The target is an ArsR/SmtB family metalloregulator, a transcription factor from Cytophagaceae. Its site is mostly helical, with adjoining loops, and the binder is a nanobody that meets it through CDR1, CDR2 and CDR3.

Target sequence: MEDEKRVERAAYVLKAVAHPLRIKIIQMLDEHRELNVSTIYKNLNAEQSLISHHLINMRDKGILDIRRSGKNIYYFLVDNAMSEVITCIYKSKVLS

Starting nanobody: QVQLVETGGGSVQAGDSLTLSCAASERLEIFKRFGWYRQVPGKEREPVAALRLYVPDTNYADSVEGRFTISRDNAKNTMYLRMSSLKPEDTAVYYCAAKLLGSTGGEYDYWGQGTQVTVSS

This is the structural model for those sequences.
């Protein structure tokens, strides 16, 4: 195992979710199995292009993936790891 | 461990209103779903209401739709069930439940101890 590369990848992944909108997107996708872009940006009251940027970035980093159903594209979390990180942070004293 | 504590139960007359509270020992933001259930002696516990937090959505049992409202107050770490137009059939022990963000499966992770609601005709 290449230990230095794993530490760098872990830091890369943590940095990728270190944004308020990305945390909110992860929370929404953990609550629902999958969502389209429209549902996400409307619920966050944010611009479509901004939300699309965050979604594509997190997908390119392996945090999210897509599923096609006909002409519709849905985003989903690859696993629950980032959701568990968020839960841990919300339980921490640093958030008081 | 997360603790959920129900309050607000009691005895009322048919047609009255009552609000149940469910206080959590943690920030509500660690959860993704809340529910209220009720149980009449000799019957199975049944769902009453459910609330999703991040893409807000509510669901109600047919028997209570239009009369009960589930809600929350994040600042107080508290979930509510507002019950109006109460009927004798609503008599039961009411339980709140919560599911953690990141938790898998369909089951709720935490349950309260229950609070009795009794509705007389």
């Amino acid at each position: 195992m290449e230990d230095e590369k794993r530490v760098e990848r872990a830091a890369y992944v943590l940095k990728a979710v270190a944004h308020p909108l990305r945390i909110k997107i992860i929370q929404m996708l953990d609550e629902h199995r999958e969502l389209n872009v429209s549902t996400i940006y409307k619920n966050l009251n944010a611009e479509q292009s901004l939300i699309s940027h965050h979604l594509i970035n997190m997908r390119d980093k392996g945090i999210l993936d897509i599923r096609r159903s006909g002409k519709n594209i849905y985003y989903f979390l690859v696993d629950n790891a980032m959701s568990e990180v968020i839960t841990c942070i919300y339980k921490s004293k640093v958030l008081s | 461990q997360v603790q959920l504590v129900e309050t607000g139960g009691g005895s009322v007359q048919a047609g009255d209103s009552l609000t149940l509270s469910c206080a959590a020992s943690e920030r509500l933001e660690i959860f993704k779903r809340f529910g209220w259930y009720r149980q009449v002696p000799g019957k199975e516990r049944e769902p009453v209401a459910a609330l999703r937090l991040y893409v807000p959505d509510t669901n109600y049992a047919d028997s209570v739709e239009g009369r009960f409202t589930i809600s929350r107050d994040n600042a107080k770490n508290t979930m509510y069930l507002r019950m109006s137009s109460l009927k004798p059939e609503d008599t039961a022990v009411y339980y709140c439940a919560a599911k953690l963000l990141g938790s898998t499966g369909g089951e709720y992770d935490y349950w309260g101890q229950g609070t009795q609601v009794t509705v007389s005709s």

Each effect rests on a model's assessment of the interface, so structures and outcomes are computed, not measured. Numbering is sequential along each chain, not by an antibody scheme, and all swaps are in the binder.

## Round 1: I30F, Y54L, L101F

I30 in CDR1 rests on target Y90 and K91, Y54 in CDR2 on target Q27, M28 and E31, and L101 in CDR3 on target Q27, D30 and I86. Carrying I30F, Y54L and L101F, the binder is predicted to bind about as well as the start, which remains the running best. The replacements keep most of these partners, suggesting some tolerance among large hydrophobic side chains.

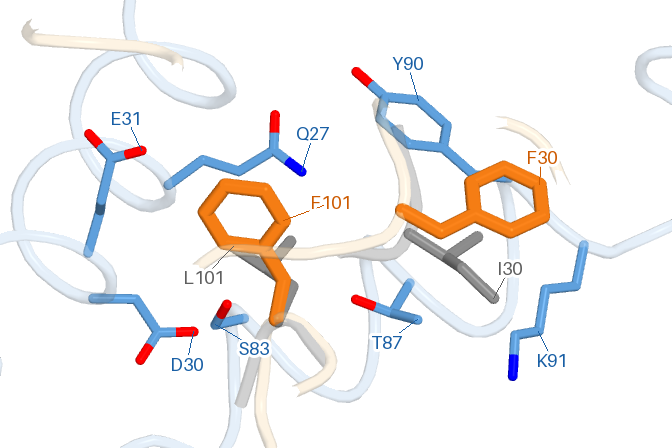
L101F and I30F near target Q27, D30, Y90 and K91, with old side chains gray, new ones orange and target residues blue. Each close-up shows one of several predicted models, with close polar atoms joined by dashes; the text goes by what most predictions agree on, which may be fewer bonds.

## Round 2: Y54W, D57E

Y54 lies against target Q27, M28 and E31, while D57 has no lasting partner. Following Y54W and D57E, the target is expected to be bound better, making this the running best. W54 keeps the same neighbours and E57 just reaches target H32. The broader ring or the longer acid could be responsible.

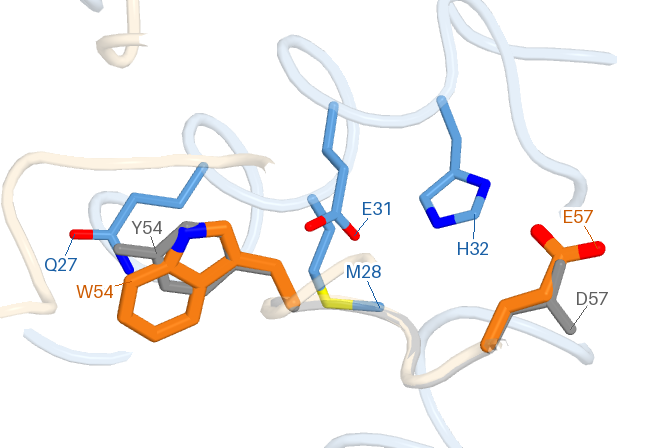
Y54W and D57E beside target Q27, M28, E31 and H32.

## Round 3: I30L, V55G

I30 contacts target Y90 and K91, and V55 sits against target M28, H32 and N43. I30L with V55G leaves the predicted hold far looser than that of the running best. The variant cannot be placed reliably. Glycine may remove useful packing and make CDR2 too flexible, though I30L could contribute.

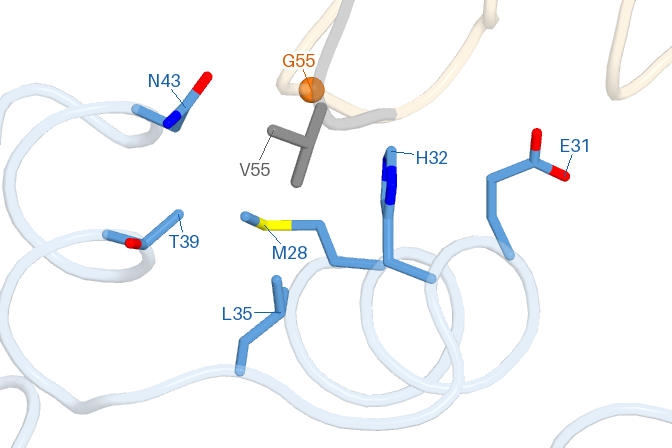
V55G among target M28, H32 and N43.

## Round 4: L53R, L101Y

L53 meets target E31 only through a backbone hydrogen bond, and L101 leans on target Q27 and D30. On this prediction, L53R and L101Y would make binding stronger, and both are carried forward. R53 now hydrogen-bonds to target Q27 and Y101 to target E31, while binder W54 adds contact with target K24 and a bond to Q27. This polar network plausibly explains the gain.

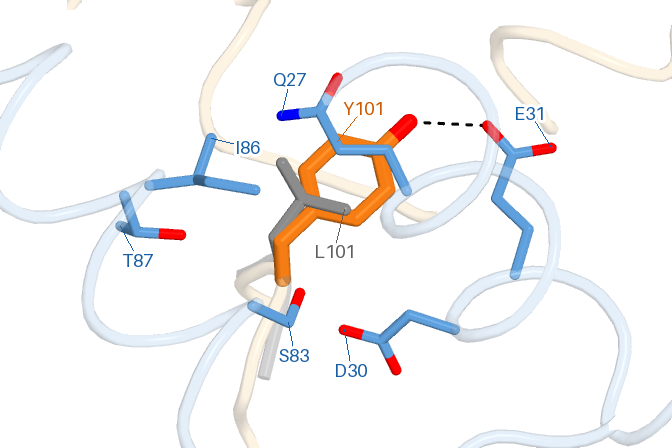
L101Y beside target Q27, D30, E31 and T87.

## Round 5: R53P, Y101L

R53 and Y101 donate hydrogen bonds to target Q27 and E31, respectively. R53P with Y101L greatly weakens predicted affinity relative to the running best. L101 still packs but cannot bond to target E31, and P53 loses steady contact. The broken network is a likely cause, and proline may also distort CDR2.

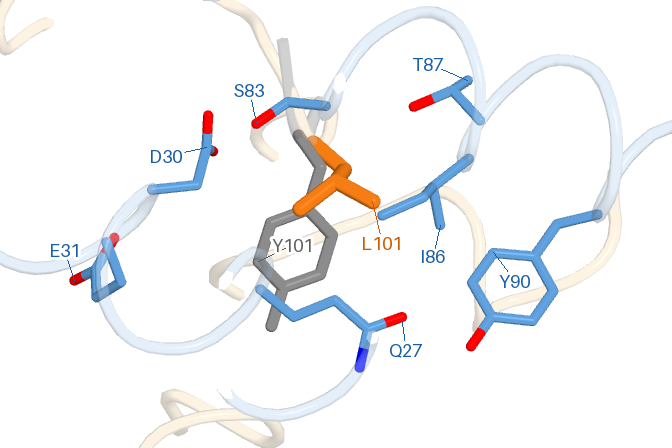
Y101L near target Q27, D30, E31 and I86.

## Round 6: R52Y, P56L, Y101R

R52 lies along target E31 and H32, P56 grazes target N43, and Y101 engages target Q27, D30 and E31. Set against the running best, the R52Y, P56L and Y101R variant is judged far worse in modelled binding. No dependable pose emerges, so contacts cannot explain the loss.

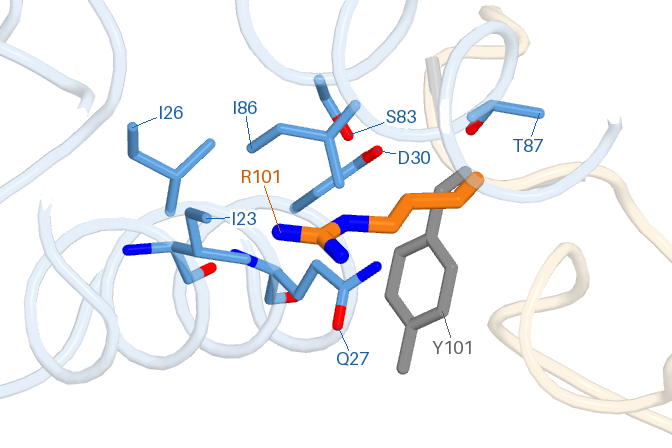
Y101R laid onto the earlier design's pose, near target Q27, D30 and T87.

## Round 7: V55S, Y101S

V55 touches target H32, T39 and N43, while Y101 covers target Q27 and D30 and bonds to E31. Carrying V55S and Y101S, the binder is predicted to be severely impaired relative to the running best. Both serines keep only backbone hydrogen bonds and are probably too small and polar to replace the packing.

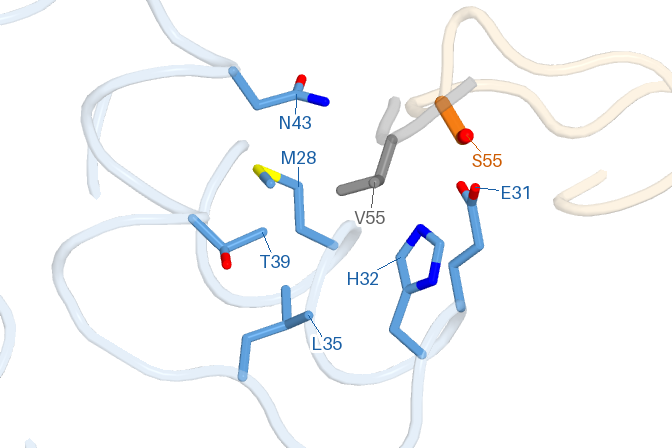
V55S among target E31, H32, T39 and N43.

## Round 8: E26K, E57Y

E26 in CDR1 skims target K91, and E57 skims target H32. Following E26K and E57Y, the target is expected to be bound worse than by the running best. Neither replacement finds a stable partner, and binder V55 loses its backbone bond to target H32. The acids may offer mild electrostatic attraction at the rim.

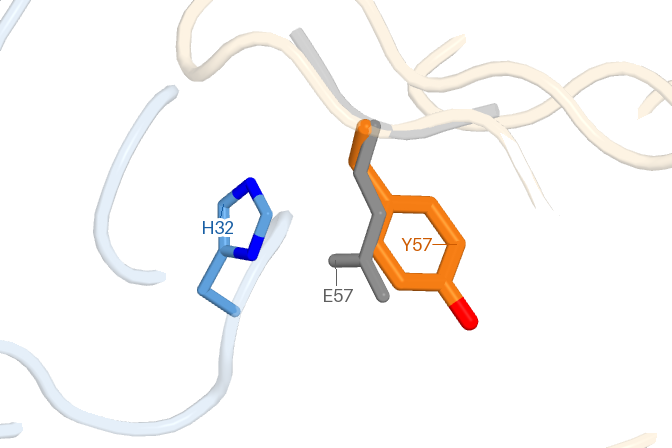
E57Y beside target H32.

## Round 9: V55S, P56T

V55 nestles against target H32, T39 and N43, the last of which P56 also brushes. V55S with P56T leaves the modelled hold looser than that of the running best. Both new residues make only glancing contact. Lost nonpolar packing is again a likely cause, perhaps with the loss of proline's rigidity.

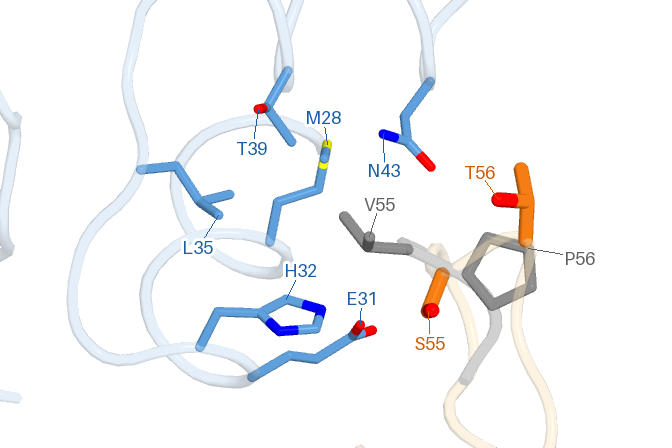
V55S and P56T near target H32, T39 and N43.

## Round 10: L100D, S103N

In CDR3, L100 lightly touches target T87 and K91, and S103 target D30 and N80. On this prediction, L100D and S103N would make binding much weaker than in the running best. D100 gains packing against target T87 and a salt bridge to K91, but CDR1 loses contacts with target Y90 and T87. The bridge may not repay that disruption and the cost of desolvating an acid.

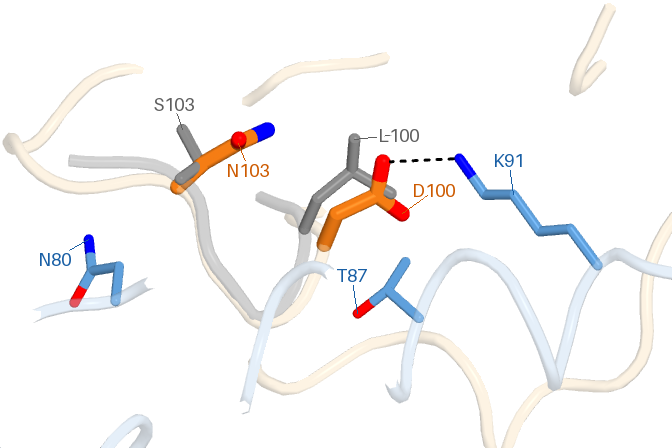
L100D and S103N beside target N80, T87 and K91.

## Round 11: Y101F, S103F

Y101 bonds to target E31, while S103 sits at the edge of target D30 and N80. Y101F with S103F sharply lowers computed affinity versus the running best. F101 retains its packing but lacks that bond, and binder V55 loses several contacts. The missing hydroxyl may matter, as may the added bulk of F103, which only grazes target N80 and E84.

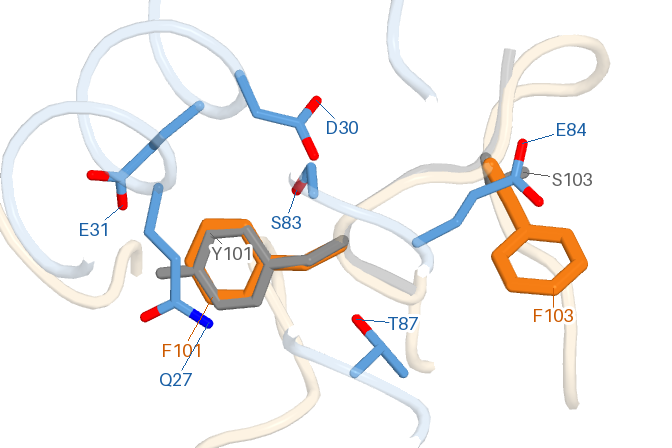
Y101F and S103F near target Q27, D30, E31 and E84.

## Round 12: K32R, G102T, S103N

K32 forms a salt bridge with target D30, the G102 backbone bonds to target D30 and S83, and S103 brushes target D30 and N80. The K32R, G102T and S103N variant is judged far below the running best in predicted binding. Its placement is uncertain. Threonine might crowd a turn suited to glycine, but no swap is isolated.

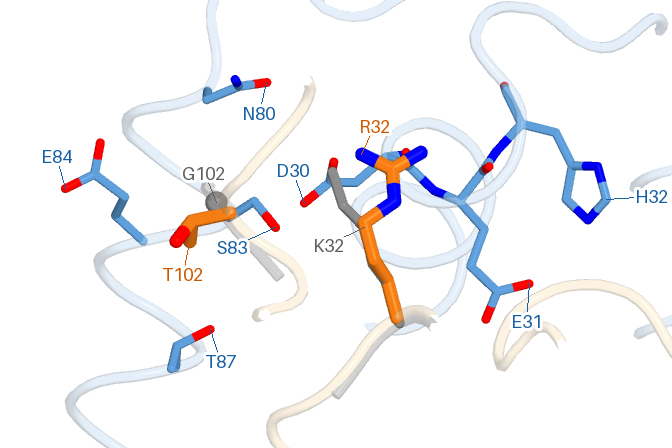
K32R and G102T laid onto the earlier design's pose, near target D30 and S83.

## Round 13: W54K, V55L

W54 spans target K24, Q27, M28 and L44, and V55 meets target H32, T39 and N43. Carrying W54K and V55L, the binder is predicted to bind far less well than the running best. K54 loses target K24 and L44 and the bond to Q27, whereas L55 keeps valine's packing partners. Removal of the indole therefore seems the likelier cause.

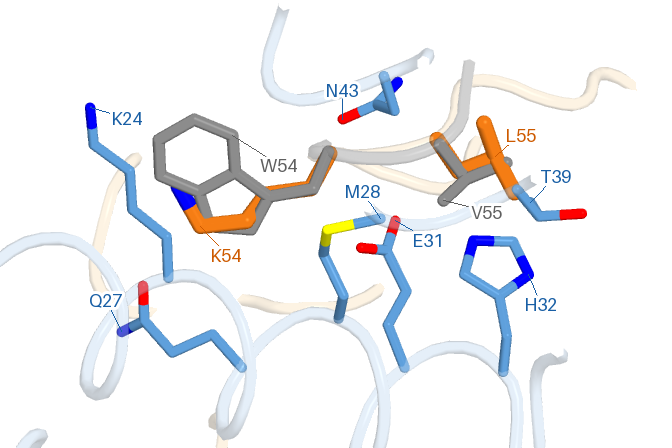
V55L and W54K among target K24, Q27, M28 and H32.

## Round 14: K32R, R53N, W54Q

K32 pairs with target D30, R53 bonds to target Q27, and W54 covers target K24, Q27, M28 and L44. Following K32R, R53N and W54Q, the target is expected to be bound much worse than by the running best. R32 preserves the salt bridge, but N53 drops the bond to target Q27, and Q54 packs only against target M28. Glutamine still makes hydrogen bonds, suggesting that these cannot replace a broad ring.

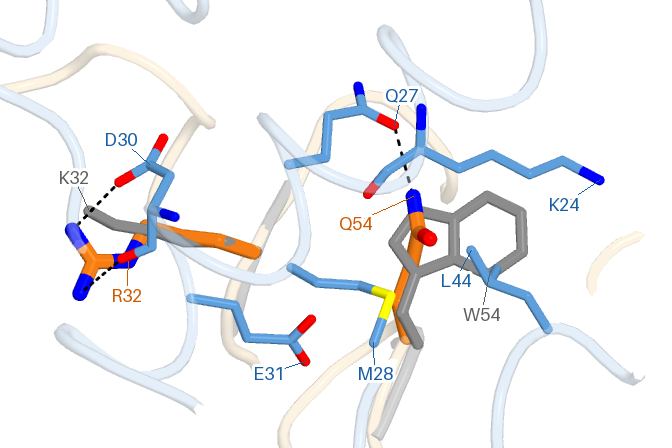
W54Q and K32R near target Q27, M28, D30 and L44.

## Round 15: F34M, R52S, V55L

F34 in CDR1 has no regular target contact, R52 lies on target E31 and H32, and V55 on target H32, T39 and N43. F34M, R52S and V55L leave the predicted hold tighter, giving a new running best. L55 settles against target M28, H32 and L35, and binder E57 gains a hydrogen bond to target H32. S52 only skims target E31, and M34 stays off the interface. Leucine may reach a more hydrophobic patch while serine makes room, though the credit cannot be divided.

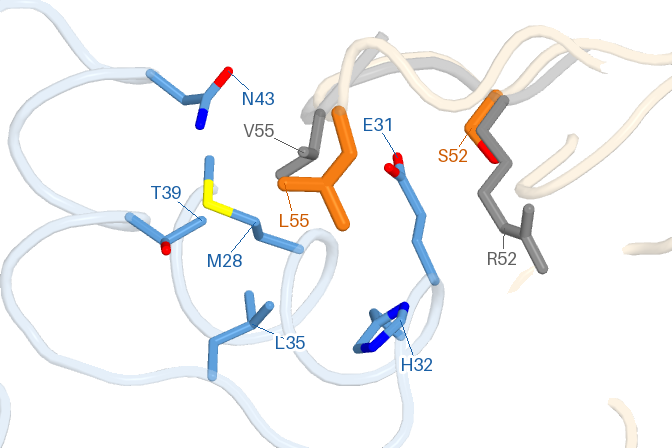
V55L and R52S beside target M28, E31, H32 and L35.

## Round 16: R27K, W54D

R27 in CDR1 bonds to the backbone of target Y90 and touches L95, while W54 covers target K24, Q27, M28, E31 and L44. R27K with W54D greatly weakens predicted affinity against the running best. K27 keeps its bond but loses target L95. D54 packs only against target M28 and sits close to E31, so charge repulsion probably compounds the lost packing.

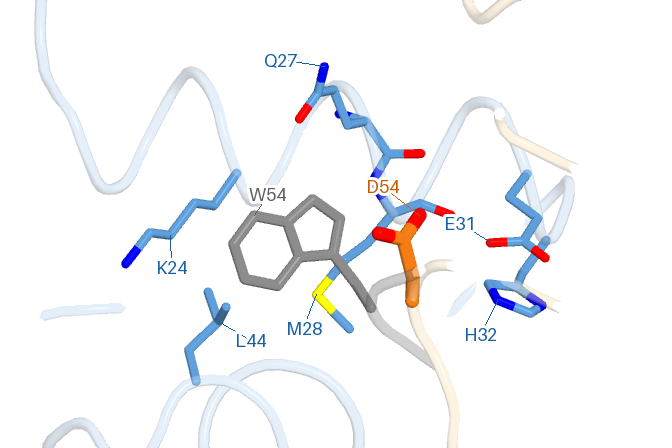
W54D among target K24, Q27, M28, E31 and L44.

## The resulting design

The overall best comes from round 15 and carries F34M, R52S, L53R, Y54W, V55L, D57E and L101Y. It is predicted to bind far better than the start, with a confidently modelled interface.

Final nanobody: QVQLVETGGGSVQAGDSLTLSCAASERLEIFKRMGWYRQVPGKEREPVAALSRWLPETNYADSVEGRFTISRDNAKNTMYLRMSSLKPEDTAVYYCAAKLYGSTGGEYDYWGQGTQVTVSS

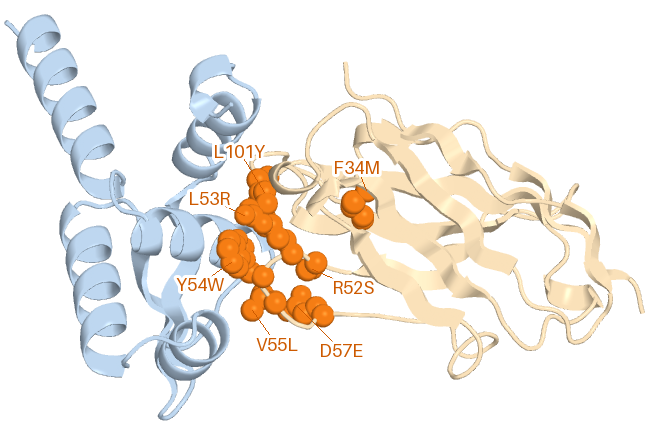
The final complex, with the target pale blue, the binder pale orange and side chains that differ from the start as orange spheres.

## What the target wants

The predictions favor a binder that surrounds target Q27, M28, D30, E31 and H32 with both packing and hydrogen bonds. Because swaps come in groups, individual preferences are inferred. In CDR2, they point to a long hydrogen-bond donor such as arginine at 53, tryptophan at 54, a hydrophobic residue at 55 (leucine, alongside serine at 52) and glutamate at 57. In CDR3, they favor tyrosine at 101 for its ring and hydroxyl, and keeping glycine at 102. In CDR1, K32 retains its salt bridge to target D30, while R27, E29 and I30 rest around target Y90.

The predictions disfavor charged or nonaromatic polar residues at binder position 54, glycine or serine at 55, proline at 53, aspartate at 100 and replacement of Y101. An added salt bridge does not by itself ensure better predicted binding.